Designing an antibody Fv against a mycobacterial monooxygenase

The target is a monooxygenase protein from the Mycobacterium ulcerans group, possibly a single domain of it. The site spans helices, strands and loops, combining a hydrophobic patch with polar and charged side chains.

Target: MSAREQHASTTVGIVLMKSEEADGTVAYFTAECPQVRIQDRHTFYLCETEGMIRIPLAEVEEFLGKPLTMSRFLVVMSSYYGRARVEDDAFVITSEMSQLEPASS

Starting Fv: VH: QVQLQQSGPRLVRPSQTLSLTCAISGDSISSSGVFWSWIRQSPSRGLEWLGRTFYFGTWLNDYAVSVKSRITVNPDTSRNQFTLQLNSVTPEDTALYYCARDTDLDYTEIFDYWGQGTLVTVSS VL: QSALTQPASVSGSPGQSITISCTGTSSDVKKLRGVSWYQQHPDKAPKVLLYDYSKRLSGVSSRFSGSKSGNTASLTISGLQAEDQADYHCSSYLSATTYVFGGGTKLTVL

Modelled complex:
Amino acid sequence: MSAREQHASTTVGIVLMKSEEADGTVAYFTAECPQVRIQDRHTFYLCETEGMIRIPLAEVEEFLGKPLTMSRFLVVMSSYYGRARVEDDAFVITSEMSQLEPASS
Amino acid sequence: QVQLQQSGPRLVRPSQTLSLTCAISGDSISSSGVFWSWIRQSPSRGLEWLGRTFYFGTWLNDYAVSVKSRITVNPDTSRNQFTLQLNSVTPEDTALYYCARDTDLDYTEIFDYWGQGTLVTVSS
Amino acid sequence: QSALTQPASVSGSPGQSITISCTGTSSDVKKLRGVSWYQQHPDKAPKVLLYDYSKRLSGVSSRFSGSKSGNTASLTISGLQAEDQADYHCSSYLSATTYVFGGGTKLTVL
């Protein structure tokens, strides 16, 4: 049984277009979220992990060095995969795995 | 240009749900970079932001902590409008309710277009 | 309670200048995403005048100016006119779920 058969349903990810906002977000991930895998694809970053990505905008601001609103941040995010929500001052993406489980017994 | 037109009942009984509608003309509810908010104004609290809806790959919501257990803001893309539902109201929810468009301008959030306001009274 | 404090009222005569203050706590000033100012005439919705402390929206008279000093933002109206009589509100976006408005200032033109 291959490992790939169980992987795709729990992975979450975002695509950030290259910008100072994206550089700040990547700096935040590098410092605080070592589980997030970051790929530099020249014009964008692909950031992936298992289960959840949480992006607290106030903490990204510390790496960006200027204010960051949700509106400003979302201009930079070209796509994501997973279930998105806004929680307090954070953009959050979780896996969709829990909604696919069948009813038990 | 952009206009927000409000409608809905002006009298609501305690413990029931306050429901208001905001119709948008001159813009699309699905426009990128804008958010669709409800704000209320009362003598005791002044202006108070309640919550918003916006589109980013899916419909997302953002609610003030003070009301987040009772509030729902829903888009209706087919009618280009959004609604406020505030559950379990009390007389303290009596206020002038506004819908507004919010956007980021040079790293500052502003409410650049407002509805005409709807005075909602909560009493038995 | 609001993190932004405004005087309840100010007054001035036509032609004078007046200033309305909007003060945050020291921690709130650190968290402010710029301050915006709104004018609200009786029975009308607020209308944004300034954003990011001092930047005017298109069509807003240069008689309206803004500044920041420490934890206080200020709105100054020069050459006061009768039509300036209104309520004035400051606001800031503190987080994704926290918009805050000052308590408002009633400007009376005598």

All structures and outcomes here are computed, and none has been checked by experiment. HC and LC mark the binder's heavy and light chains, each numbered sequentially rather than by an antibody scheme. Numbered residues without a prefix belong to the target.

At the start, HC Phe54 and HC Phe56 cover the patch around Leu74, CDR-H3 meets Ser71 and Arg72, and CDR-L3 lies against Thr69, Met70 and Asp89. Each design is built from and compared with the incumbent, the best so far.

1. HC D104W/LC T97R ranks far worse. HC Asp104 in CDR-H3 forms a salt bridge with Arg72 and a hydrogen bond to Thr69, while LC Thr97 rests on Asp88. The edited Fv cannot be placed reliably on the target. Trading a charge partner for a bulky indole is a plausible cause, but the edits cannot be judged separately.

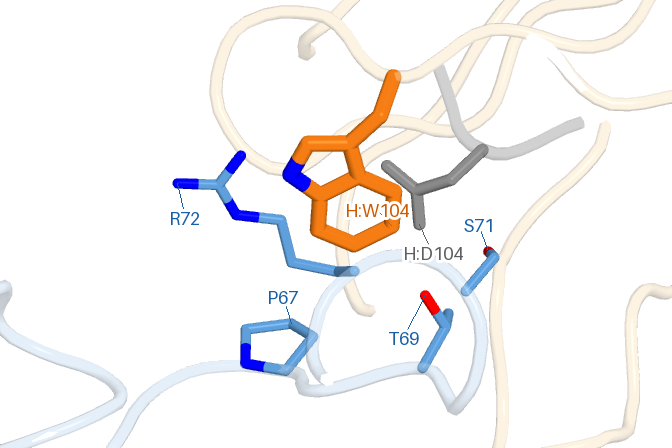
HC D104W near Thr69, Ser71 and Arg72, with the old side chain gray, the new one orange and target residues blue. Throughout, dashed lines are the polar contacts of just the one model drawn; a bond that most other predictions lack is treated as absent in the text.

2. With HC F56A, predicted affinity decreases. The CDR-H2 phenyl ring touches Leu74, Met77, Tyr80 and Phe91. Alanine keeps the backbone hydrogen bond to Tyr80 but packs only against Leu74, probably leaving the hydrophobic patch underfilled. The salt bridge from HC Lys68 to Asp88 also disappears.

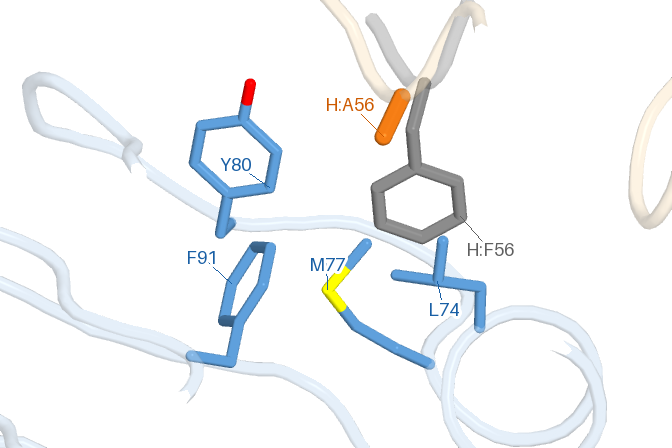
HC F56A with Leu74, Met77, Tyr80 and Phe91.

3. LC A96Y leaves the ranking about the same. This CDR-L3 alanine sits against Met70 and Asp89, whereas tyrosine lies on Ala58. The backbone hydrogen bond to Asp89 goes, but LC Tyr93 now bonds to that residue, which may compensate. The edit is not kept.

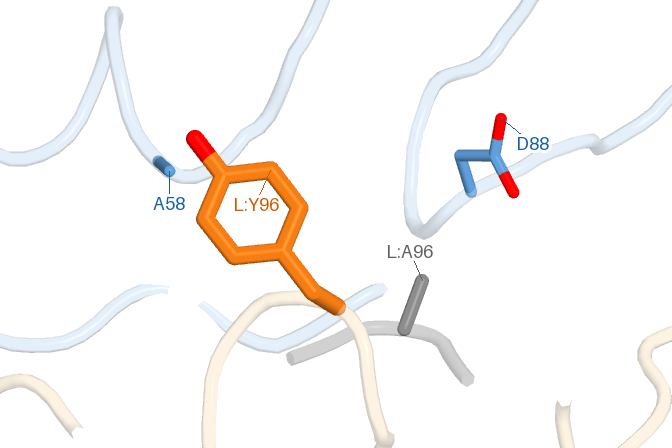
LC A96Y near Ala58 and Asp88, with the old binder overlaid on the new pose.

4. HC S32K makes no appreciable difference to predicted affinity. Neither serine nor lysine at this CDR-H1 position holds a lasting contact with the target, so the starting Fv remains the incumbent.

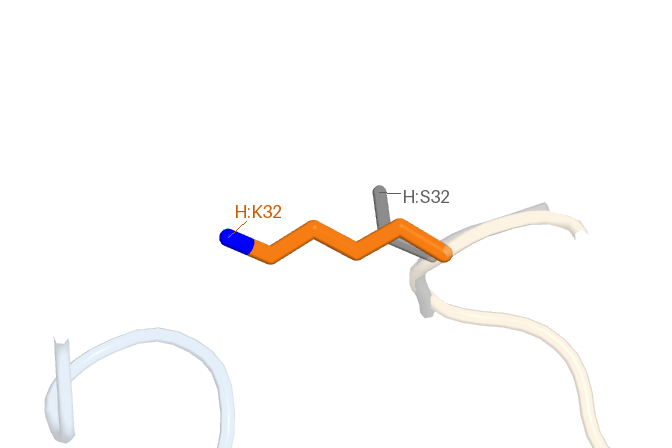
HC S32K, with no target residue near enough to show.

5. HC F56I is predicted to destabilize the complex. Isoleucine still reaches Leu74, Tyr80 and Phe91, but gives up Met77 and the backbone hydrogen bond to Tyr80. Together with the alanine result, this suggests that the patch needs the reach and flat shape of a ring as well as hydrophobicity.

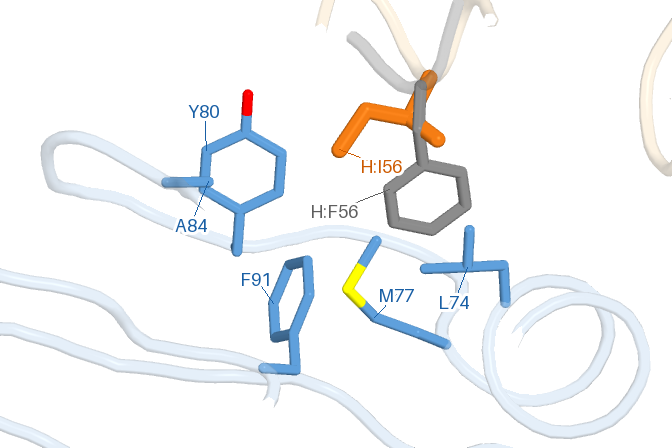
HC F56I among Leu74, Met77, Tyr80 and Phe91.

6. LC S95F ranks level with the incumbent and is dropped. Serine lies against Asp89, while phenylalanine only grazes Asp89 and Glu61. LC Ala96 loses its backbone hydrogen bond to Asp89, perhaps offset by new heavy-chain packing on Val86.

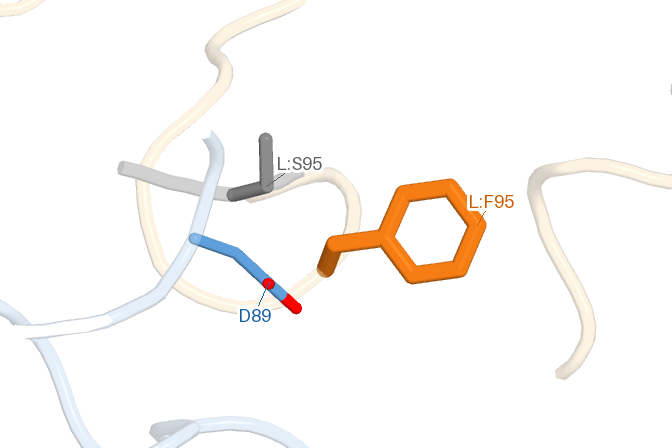
LC S95F beside Asp89.

7. HC F35Y/LC Y53F is a predicted gain and becomes the incumbent. HC Phe35 in CDR-H1 touches Met70 and Ser71, and tyrosine retains only Ser71. LC position 53 in CDR-L2 has no persistent contact either way. Meanwhile, Asp89 takes a hydrogen bond from LC Ser95 in place of the LC Ala96 backbone. A resettled CDR-L3 may help, but the contacts do not clearly explain the gain, and neither edit can be credited alone.

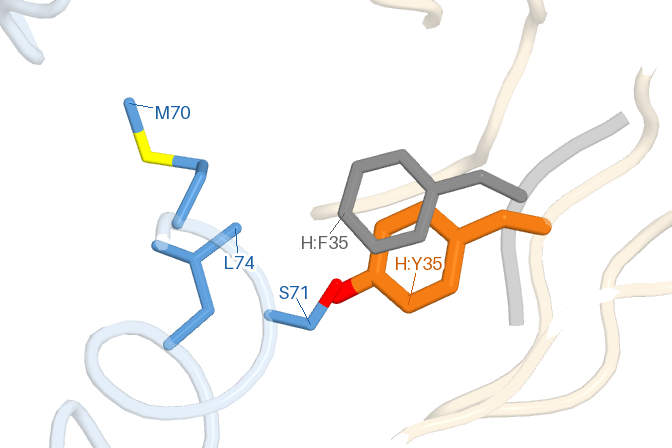
HC F35Y with Met70, Ser71 and Leu74.

8. LC A96Y, repeated on the new incumbent, is a large predicted loss. Here the alanine nestles against Leu57, Thr69 and Asp89, with a backbone-to-backbone hydrogen bond to Met70. Tyrosine merely brushes Ala58, the pose shifts, and LC Ser95 and LC Thr97 lose hydrogen bonds to Asp89. The loop's present seating apparently leaves no room for a ring that was tolerated earlier.

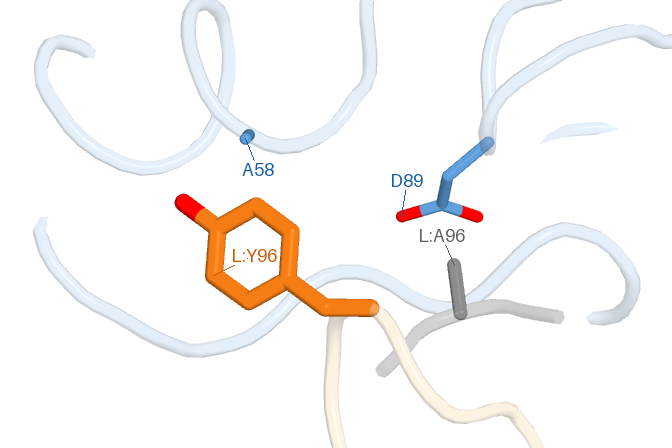
LC A96Y near Ala58 and Asp89, with the old binder overlaid on the new pose.

9. Predicted affinity decreases sharply with HC R52Y/LC Y93W. In the incumbent, HC Arg52 hydrogen-bonds to Ser71 and LC Tyr93 leans on Thr69. The edited Fv docks differently, with both new rings against Arg41 and His42. Lost hydrogen bonding or added bulk could disfavor the original site, and either edit might be responsible.

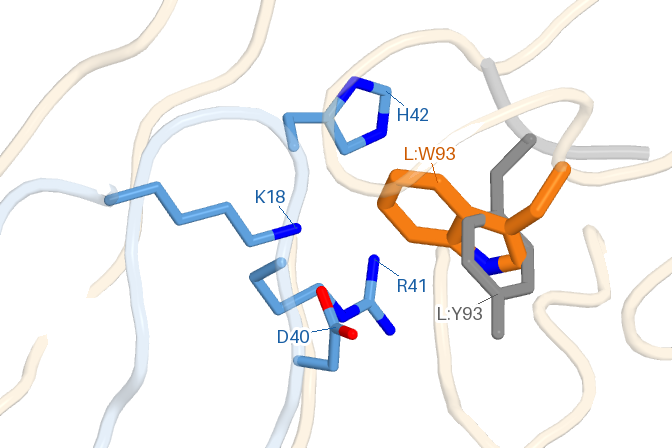
LC Y93W near Asp40, Arg41 and His42, with the old binder overlaid on the new pose.

10. LC A96K is predicted to destabilize the complex severely. Lysine finds no stable partner, despite the acidic Asp89 beside the original alanine. The alanine's packing and its backbone bond to Met70 vanish, along with neighboring hydrogen bonds to Asp89. Size seems to count for more than complementary charge here.

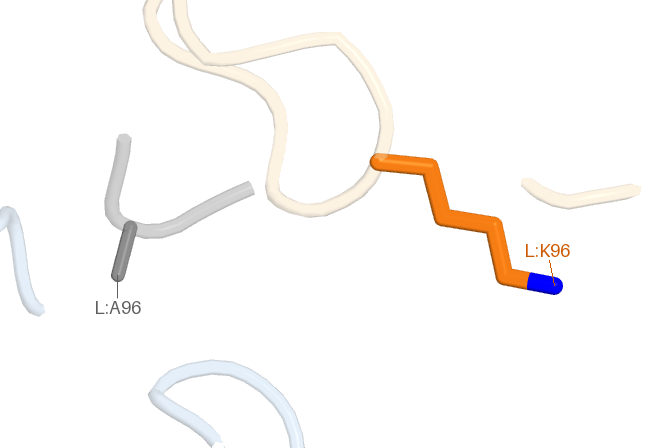
LC A96K, with the old binder overlaid on the new pose and no target residue near enough to show.

11. HC S32K, tried again, ranks better and is carried forward. Where serine has no lasting contact, lysine now lightly touches Met77 and Ser78, and HC Asp104 adds packing on Ser71. Such small changes explain little, but the contrast with design 4 shows that an edit's value can depend on its background.

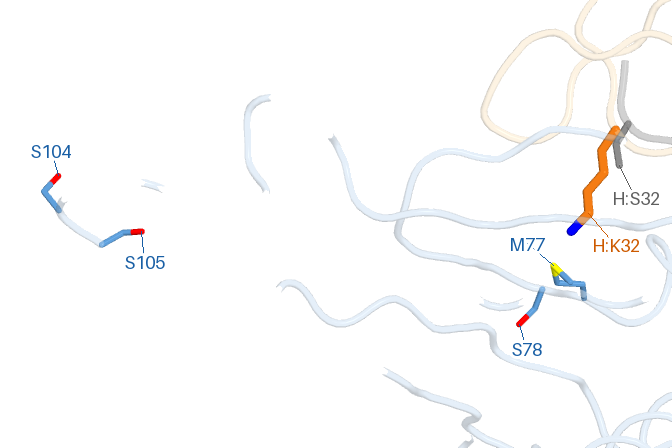
HC S32K with Met77, Ser78, Ser104 and Ser105.

12. LC Y93E brings a large predicted loss. Tyrosine lies across Pro67 and Thr69, while glutamate hardly reaches Thr69. The hydrogen bonds from HC Arg52 to Ser71 and from LC Ala96 to Met70 also go. A carboxylate is costly to shield from water and is probably a poor substitute for the ring's surface.

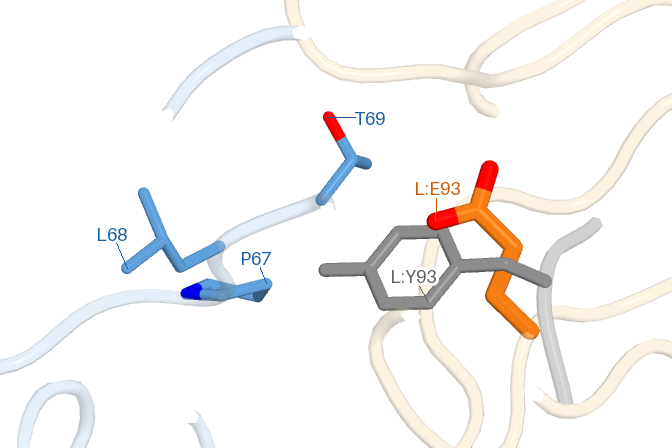
LC Y93E beside Pro67, Leu68 and Thr69.

13. LC A96H ranks far worse. Histidine skims Asp89, without alanine's Leu57 packing or backbone bond to Met70. LC Ser95 and LC Thr97 again lose hydrogen bonds to Asp89, consistent with a larger side chain unseating the loop.

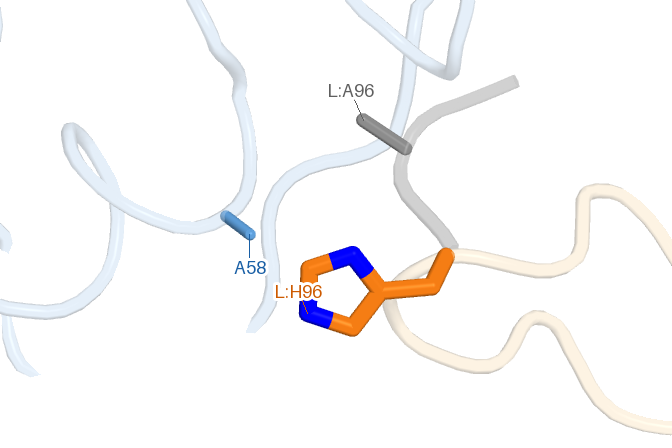
LC A96H near Ala58, with the old binder overlaid on the new pose.

14. With LC Y93I, predicted affinity decreases. Isoleucine holds Thr69 but misses Pro67, and HC Arg52 loses its bond to Ser71. The setback is milder than with glutamate, suggesting that nonpolar packing replaces part of what tyrosine provides.

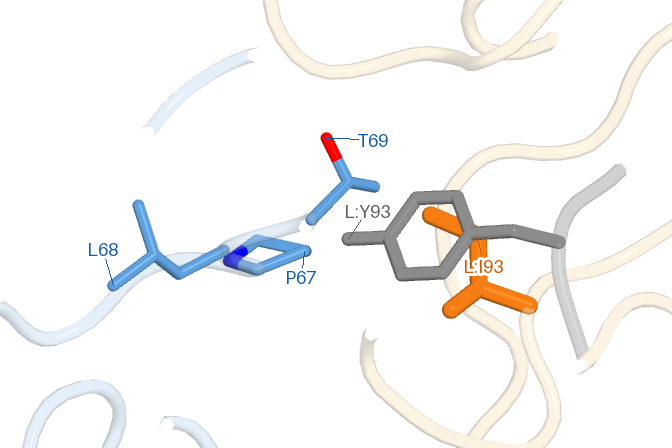
LC Y93I beside Pro67, Leu68 and Thr69.

15. HC G57Q/LC A96Y is predicted to destabilize the complex strongly. HC Gly57 in CDR-H2 scarcely meets Tyr80, whereas glutamine packs against Ser79 and Tyr80 and hydrogen-bonds to the latter's backbone. However, LC Tyr96 trades the alanine's contacts for Ala58, and HC Phe56 loses Phe91. Design 8 makes the tyrosine the likelier cause, leaving the glutamine's own effect unknown.

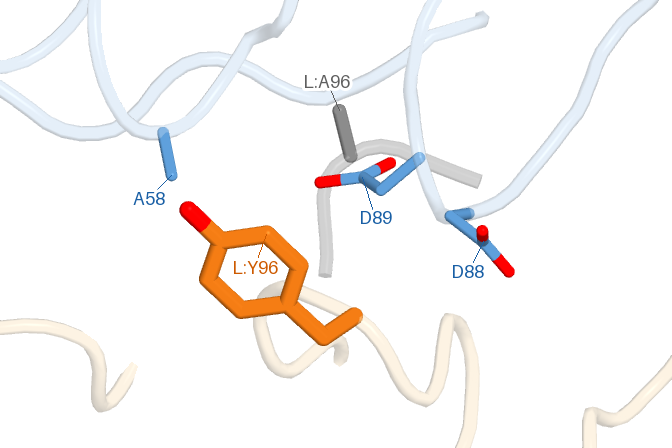
LC A96Y near Ala58, Asp88 and Asp89, with the old binder overlaid on the new pose.

16. Predicted affinity increases with HC Y107R, which is kept. The CDR-H3 tyrosine hydrogen-bonds to Glu21 and packs against Glu21, Lys66 and Arg72. Arginine preserves the packing on Lys66 and Arg72 while forming salt bridges with Glu20 and Glu21. Pairing with these acids appears to outweigh repulsion from the basic neighbors.

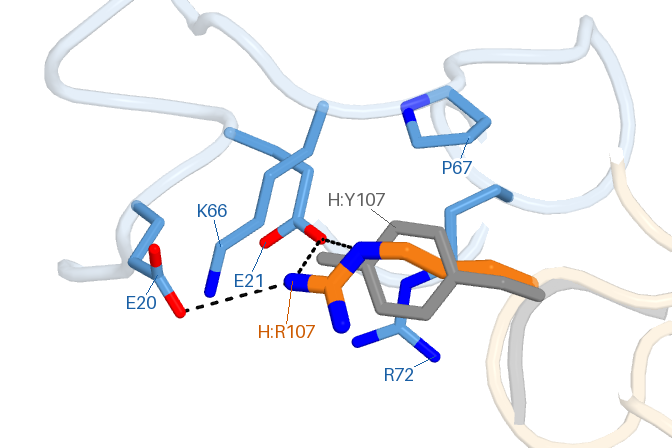
HC Y107R with Glu20, Glu21, Lys66 and Arg72.

Design 16 is the best overall. It carries HC S32K/F35Y/Y107R and LC Y53F, ranks far better than the start, and has a confidently predicted interface.

Final Fv: VH: QVQLQQSGPRLVRPSQTLSLTCAISGDSISSKGVYWSWIRQSPSRGLEWLGRTFYFGTWLNDYAVSVKSRITVNPDTSRNQFTLQLNSVTPEDTALYYCARDTDLDRTEIFDYWGQGTLVTVSS VL: QSALTQPASVSGSPGQSITISCTGTSSDVKKLRGVSWYQQHPDKAPKVLLYDFSKRLSGVSSRFSGSKSGNTASLTISGLQAEDQADYHCSSYLSATTYVFGGGTKLTVL

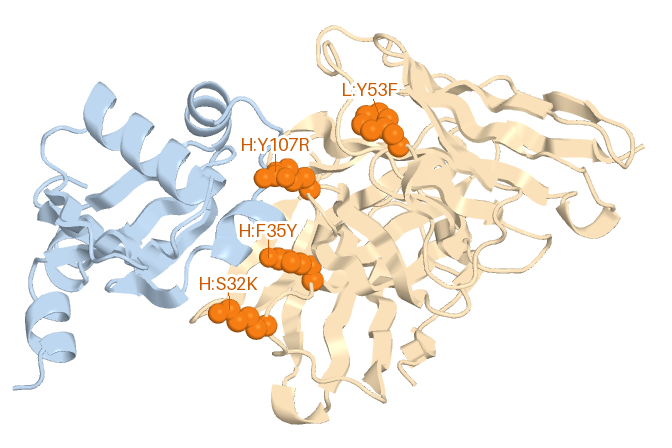
The final complex, with the target pale blue, the binder pale orange and side chains changed from the start as orange spheres.

The predictions favor an aromatic ring at HC 56 to cover Leu74, Met77, Tyr80 and Phe91, and tyrosine at LC 93 across Pro67 and Thr69. They favor arginine at HC 107 facing Glu20 and Glu21. The best model also keeps HC Asp104 paired with Arg72, and HC Arg52 and HC Glu109 bonded to Ser71, though none is tested alone. HC Tyr35 and LC Phe53 are supported only as a pair, and HC Lys32 helps once they are present.

In that background, the predictions favor a small alanine at LC 96, with its backbone bonded to Met70 and its neighbors holding Asp89. They argue against bulk at LC 96, against aliphatic replacements for the rings at HC 56 and LC 93, and especially against an acid at LC 93.